Student: The site on this MepB family protein from Xenorhabdus is mostly helical, with nonpolar side chains lying among charged ones. How can a nanobody cover the greasy parts without burying charges unpaired?

The target is: MLPLENFSWSLPSNTDHLPNSFIEIEKSFLRPAGFQFSAIPYQEKESHEYSAIRFGINGKTIVFRQAKTTPNKMGQFVTLWKRPTPDSEIMPFEQRDNIDFCMIATHSGNQKGIFLFNTHILIKKGIFSTQDKAGKRAIRIYPSWVSPISKQAIQTQKWQSSYFINLDNQITAFEQFHKLFSYRYY

The starting nanobody is: QVQLQESGGGLVQPGGSLRLSCAASGFTSRIISMNWVRQAPGEGREWVSSILASNGDAYYADSVKGRFTIARDNVKNTLYLLMDSLKSDDTAVYYCARLIISEDDPRVAYWSWGQGTQVTVSS

Predicted structure:
């Protein structure tokens, strides 16, 4: 899908049907942080229970998801997959999908955050597919307010923490988002 | 280096009004936003309001929305905060702040802070 140019924040009809978690992040964080849409946000055809949205800001393509709490497990769960054709199986995203970031919203009570993962780290951690290795269709995320016990979950939280933005402190969050969004990968 | 100097603070009764000013001097990098941030005694810094350099859009924290107005005068290079209906909870040091993109590394955004001005709301 080609991004749309010249889209204005003053076109609210495209946001009326979008999930509240996305609208809150847009209005309370992205806009005050100085970001503008470079591609109109739209709901994806599937993964609606994870608030699947695709959008662009400042020329970068972002896949948005809202993570969910699941019974009996620390952290939150989120799907990250595509269906290339209507008849195909779901499969992991891959480098050639022209995704710059995955933005994953998370909350617990009044605590709010986002992960902003770039494609480079998602490939490095085996989440996006490469020619040699299949990726994953879903991941578990560990925001700063959870304390996982298993060795695997602790290691996962350790690397994820570099991409986590706590939205409860807007001063720090603005700096962190600009740093992660502008980070050069390759 | 940019210097930011706030003025207009003082003692005011509840329900009163005050206008803060922030004069900017010196050379400036690429500015994302001009902001007011406050810090009450024993508390962390709290973002109050922003005005975007690119288009002049203004944003407010829920705690001040409807009572405070941010404005700028580009000719005088001055940022204002008009505060109405002041409450005791508004007592704080108010800082003028700019979110700036580094000229040396466009991946880096940083805050440039003024000296602060005291606002005290007390009967």

Tutor: We can compare each variant with the incumbent, the best design so far. All complexes here are modelled, and the binding outcomes are predictions drawn from them, not measurements. Numbering runs sequentially along each chain and follows no antibody scheme.

Student: What happens to binding when the binder carries lysine in place of Ala109?

Tutor: Predicted binding deteriorates sharply. Ala109, in CDR3, rests against the target's His178, and with lysine the binder has no reliable placement. A long, charged chain probably fits badly where a methyl group sat.

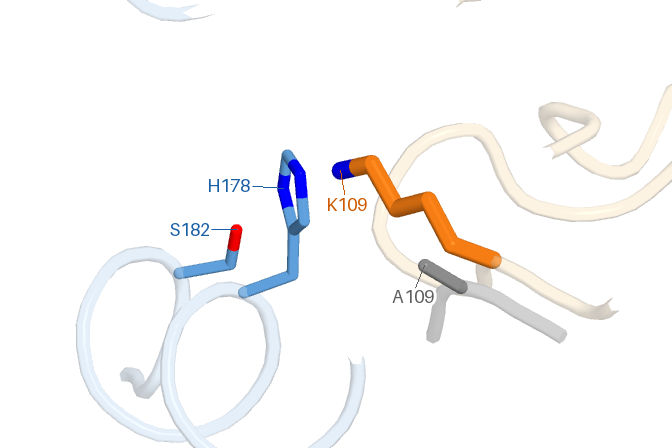
Lysine (orange) in place of binder Ala109 (gray), with target His178 and Ser182 (blue). Only one of the repeated predictions is pictured each time, with dashes for its possible hydrogen bonds; the text counts only contacts that most of the models share.

Student: Summarise the consequence of leucine in place of Ile32 and tryptophan in place of Tyr110.

Tutor: Much reduced binding is predicted. In the incumbent, Ile32 of CDR1 meets target His178, while Tyr110 of CDR3 only grazes target Glu175. The variant has no convincing arrangement, so altered branching and added bulk both remain suspects.

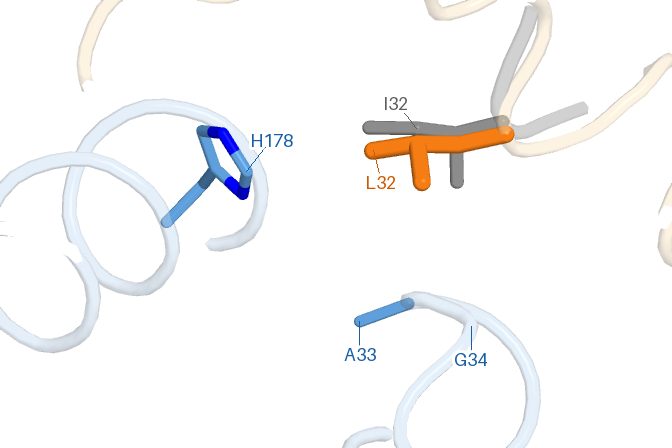
Leucine in place of Ile32, with target Ala33, Gly34 and His178.

Student: Rank glutamine in place of Arg107, plus tyrosine in place of Ala109, against the incumbent.

Tutor: The incumbent is predicted to bind far more strongly. Its CDR3 lays Arg107 against target Ser182 and Ala109 against His178; the variant's contacts are uncertain. Tyrosine may crowd the histidine, though losing arginine's reach could also matter.

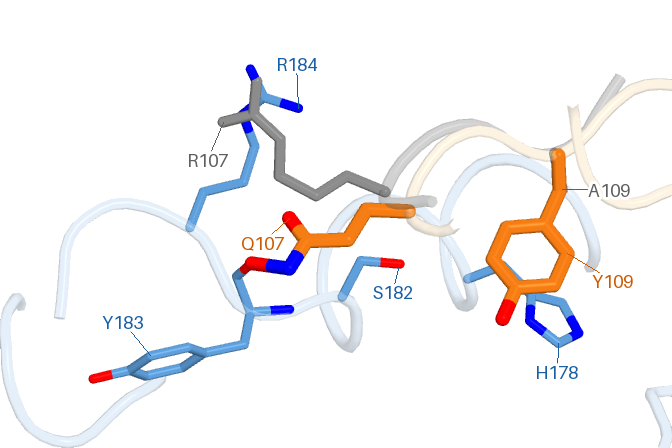
Glutamine and tyrosine in place of Arg107 and Ala109, with target His178, Ser182, Tyr183 and Arg184.

Student: Is affinity likely to rise or fall with leucine in place of Tyr59 and tryptophan in place of Tyr110?

Tutor: It is expected to fall steeply. Tyr59, in CDR2, lies against target Arg31 and Pro32, and flat rings often suit proline and arginine. Leucine offers no such face, but without a dependable pose, and with Tyr110 also changed, the blame cannot be assigned.

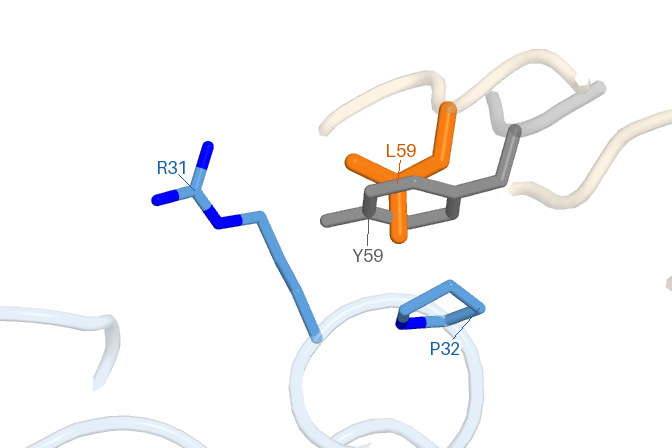
Leucine in place of Tyr59, with target Arg31 and Pro32.

Student: Should I expect histidine in place of Ile32, with lysine in place of Ala109, to leave binding intact or change it?

Tutor: Expect a large change for the worse. Both original residues touch target His178, and the variant cannot be placed confidently. The lysine already does badly alone, so this says little about histidine.

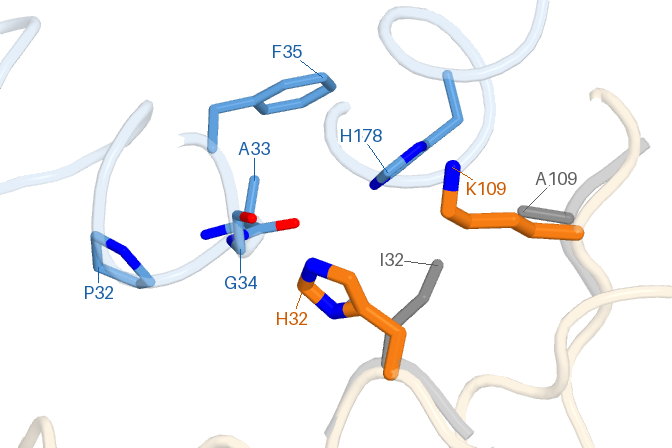
Histidine and lysine in place of Ile32 and Ala109, overlaid on the incumbent's pose, with target Pro32 to Phe35 and His178.

Student: True or false: with threonine in place of Leu99 and tyrosine in place of Arg107, predicted binding about equals the incumbent's?

Tutor: False; it is computed to be far worse. Leu99, in CDR3, brushes target Phe174 and His178, and Arg107 meets Ser182. No trustworthy pose shows whether the smaller polar residue or the uncharged ring is responsible.

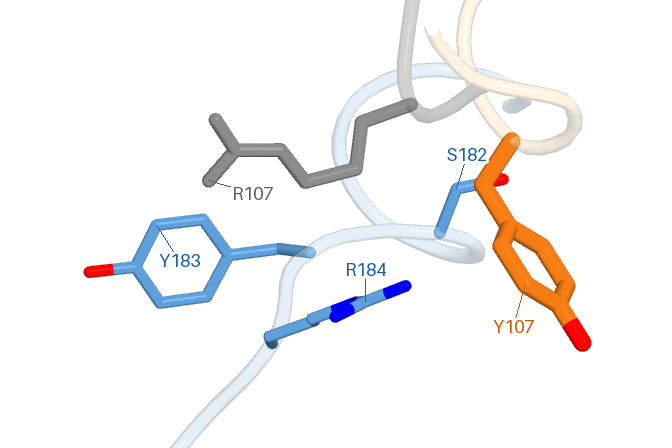
Tyrosine in place of Arg107, overlaid on the incumbent's pose, with target Ser182, Tyr183 and Arg184.

Student: What happens with asparagine in place of Trp111?

Tutor: Modelled binding deteriorates greatly. Trp111, in CDR3, covers target Ile171, Phe174 and Glu175 and hydrogen-bonds to the Ile171 backbone. Asparagine yields no settled complex. It can form hydrogen bonds, but presumably cannot replace that broad nonpolar surface.

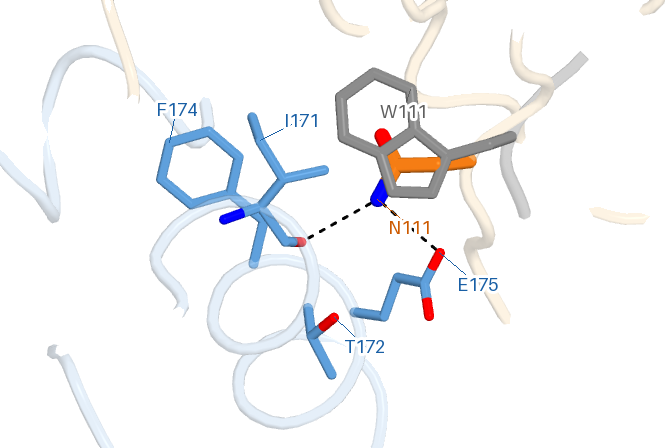
Asparagine in place of Trp111, with target Ile171, Thr172, Phe174 and Glu175.

Student: Summarise the effect of threonine in place of Ile32.

Tutor: Reduced binding is predicted. Threonine keeps isoleucine's branching near the backbone but is shorter and carries a hydroxyl. It may offer target His178 less nonpolar surface, although the pose is too uncertain to confirm that.

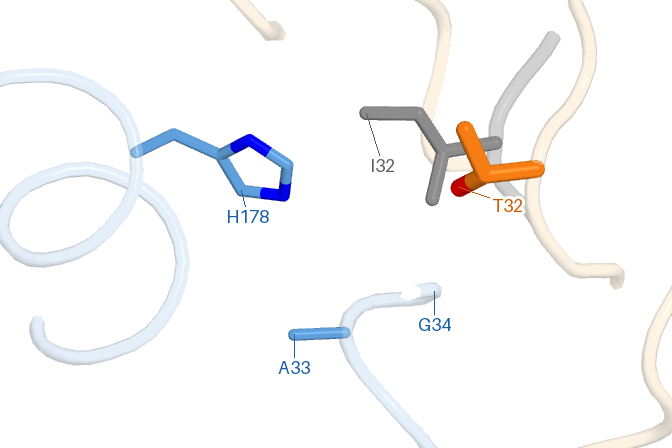
Threonine in place of Ile32, with target Ala33, Gly34 and His178.

Student: Which ranks higher, the incumbent or lysine in place of Tyr59?

Tutor: The incumbent, by a wide predicted margin. Tyrosine's contacts with target Arg31 and Pro32 give way to no clear binding mode. This isolates position 59: lysine removes the ring and may bring a positive charge too near the arginine.

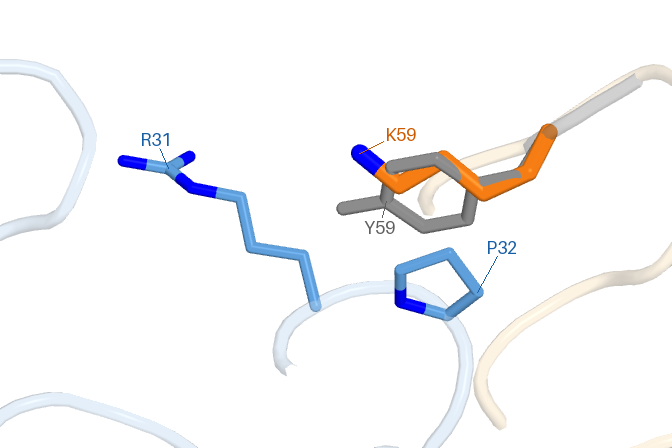
Lysine in place of Tyr59, overlaid on the incumbent's pose, with target Arg31 and Pro32.

Student: Assess tyrosine in place of Arg107 with histidine in place of Ala109: gain or loss?

Tutor: A large loss of affinity is predicted. The earlier contacts with target Ser182 and His178 can no longer be trusted. Crowding at position 109 is again plausible, but Arg107 changes too.

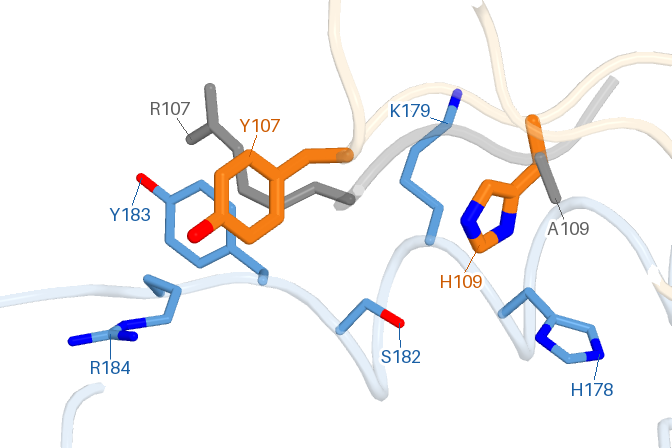
Tyrosine and histidine in place of Arg107 and Ala109, with target His178, Lys179 and Ser182 to Arg184.

Student: Should I expect isoleucine in place of Leu52 to leave binding intact or change it?

Tutor: Expect a change for the better. Leu52, in CDR2, contacts target Gly34, whereas isoleucine reaches Pro32 as well. The two are equal in size, so moving the branch seems to improve the fit. This variant becomes the incumbent, and Ile52 is carried forward.

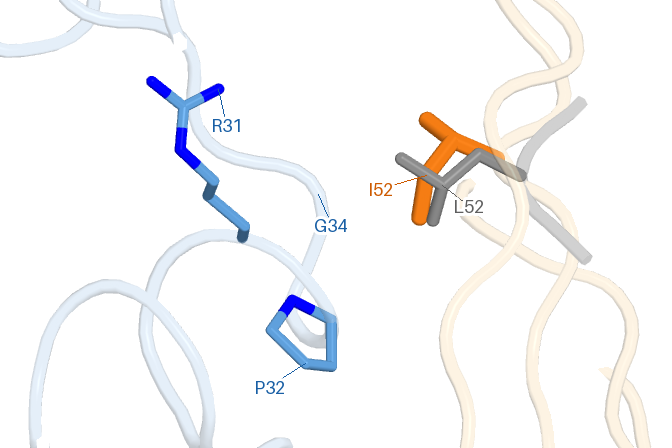
Isoleucine in place of Leu52, with target Arg31, Pro32 and Gly34.

Student: True or false: methionine in place of Trp111 leaves predicted binding about level?

Tutor: False; the prediction is weaker binding. Methionine still meets target Ile171, Phe174 and Glu175, and its backbone hydrogen-bonds to Glu175, but the bond to Ile171 is gone. A flexible chain may cover this patch less well than a rigid ring.

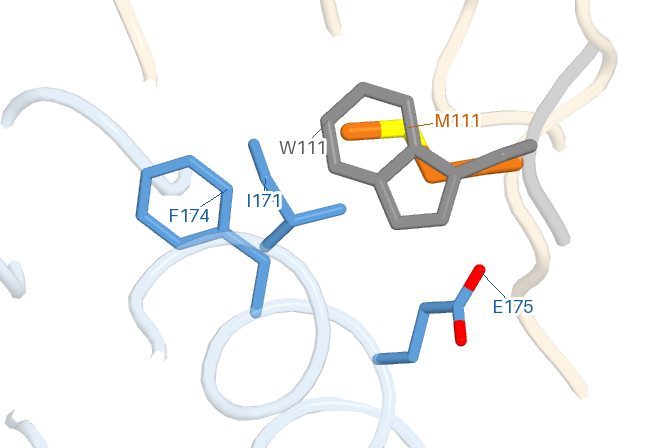
Methionine in place of Trp111, with target Ile171, Phe174 and Glu175.

Student: What happens with tyrosine in place of Trp111?

Tutor: Predicted binding drops severely, and no credible pose replaces tryptophan's hold on target Ile171, Phe174 and Glu175. Being aromatic is apparently not enough. Perhaps tyrosine's hydroxyl lands where it finds no partner.

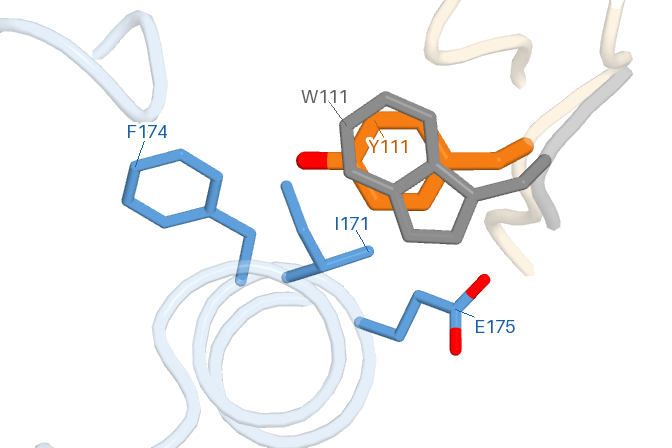
Tyrosine in place of Trp111, with target Ile171, Phe174 and Glu175.

Student: Summarise serine in place of Ile32 together with asparagine in place of Tyr110.

Tutor: Greatly reduced binding is computed, with no firm placement. Both side chains become smaller and more polar, which may remove packing near target His178 and Glu175 or unsettle the binder's loops. Their effects cannot be separated.

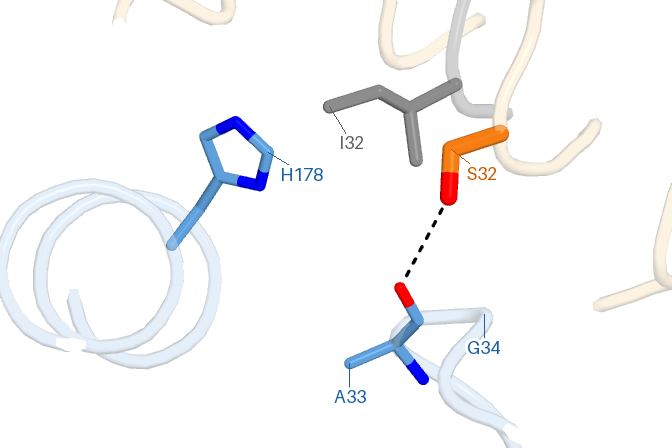
Serine in place of Ile32, with target Ala33, Gly34 and His178.

Student: Rank arginine in place of Ser50 against the incumbent.

Tutor: The incumbent is modelled as far stronger. Ser50, in CDR2, only skims target Pro32, and the arginine variant has no well-defined complex. Light contact need not mean spare room, and arginine is probably too large or too charged here.

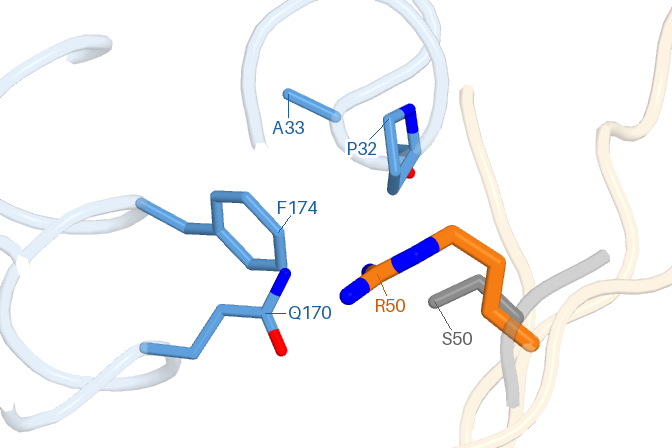
Arginine in place of Ser50, with target Pro32, Ala33, Gln170 and Phe174.

Student: Assess phenylalanine in place of both Leu99 and Trp111: gain or loss?

Tutor: A gain in affinity is predicted. Where Leu99 only brushes target Phe174 and His178, Phe99 sits against Phe174 and Glu175. Phe111 keeps the contacts with Ile171, Phe174 and Glu175, loses the hydrogen bond to Ile171, and bonds to Glu175 through its own backbone. The smaller ring at 111 may make room for the larger residue at 99, but neither earns the credit alone. Both pass into the new incumbent.

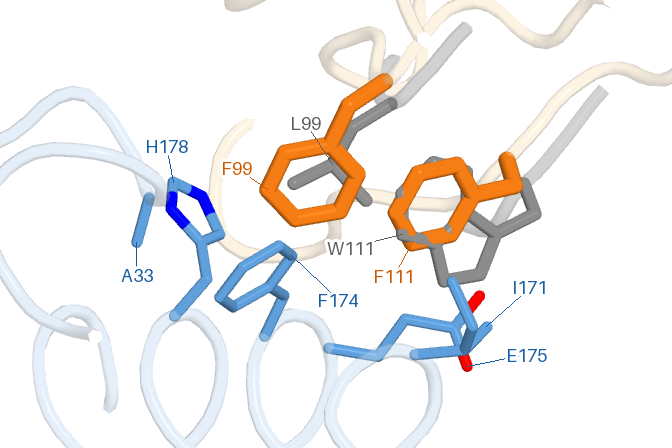
Phenylalanine in place of Leu99 and Trp111, with target Ala33, Ile171, Phe174, Glu175 and His178.

Student: Should I expect valine in place of Ile32 to leave binding intact or change it?

Tutor: Expect it to stay about intact. In this incumbent, Ile32 only grazes target Ala33, Gly34 and His178, and valine still grazes the first two. Losing so faint a contact seems to cost little. Isoleucine stays.

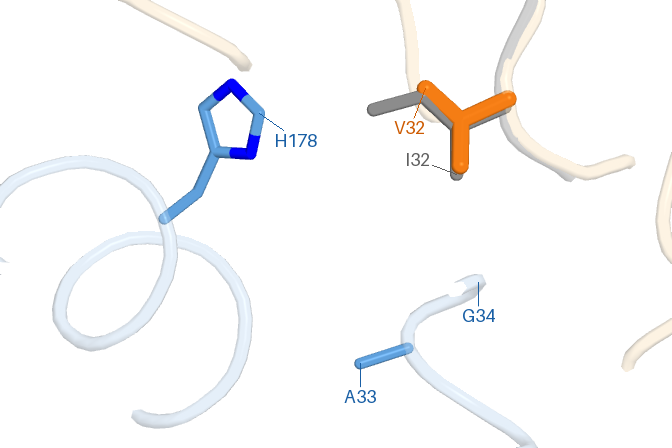
Valine in place of Ile32, with target Ala33, Gly34 and His178.

Student: Which design is best overall?

Tutor: The one carrying Ile52, Phe99 and Phe111. It is predicted to bind far better than the start, with moderate confidence in its interface.

Its sequence is: QVQLQESGGGLVQPGGSLRLSCAASGFTSRIISMNWVRQAPGEGREWVSSIIASNGDAYYADSVKGRFTIARDNVKNTLYLLMDSLKSDDTAVYYCARFIISEDDPRVAYFSWGQGTQVTVSS

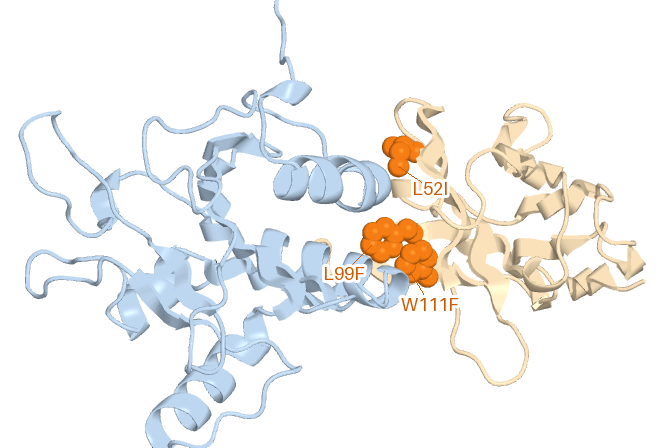
The final complex, with the target pale blue, the binder pale orange and the side chains that differ from the start as orange spheres.

Student: What does this target want from a binder?

Tutor: The predictions favor nonpolar cover for the helix bearing target Ile171, Phe174 and Glu175. The binder's paired Phe99 and Phe111 supply it, alongside framework Val37, Trp47 and Trp113, which no variant tests. Against target Arg31, Pro32 and Gly34, they favor the ring of Tyr59 and the branched Ile52. Binder Ile101 and the small Ala109 meet target His178, while Arg107, never replaced alone, reaches Ser182. Binder position 32 suits isoleucine or, in the final setting, valine.

They disfavor long positive side chains at binder positions 50, 59 and 109, threonine at 32, and asparagine, tyrosine or methionine at 111. The predicted gains come from reshaping side chains that are already nonpolar.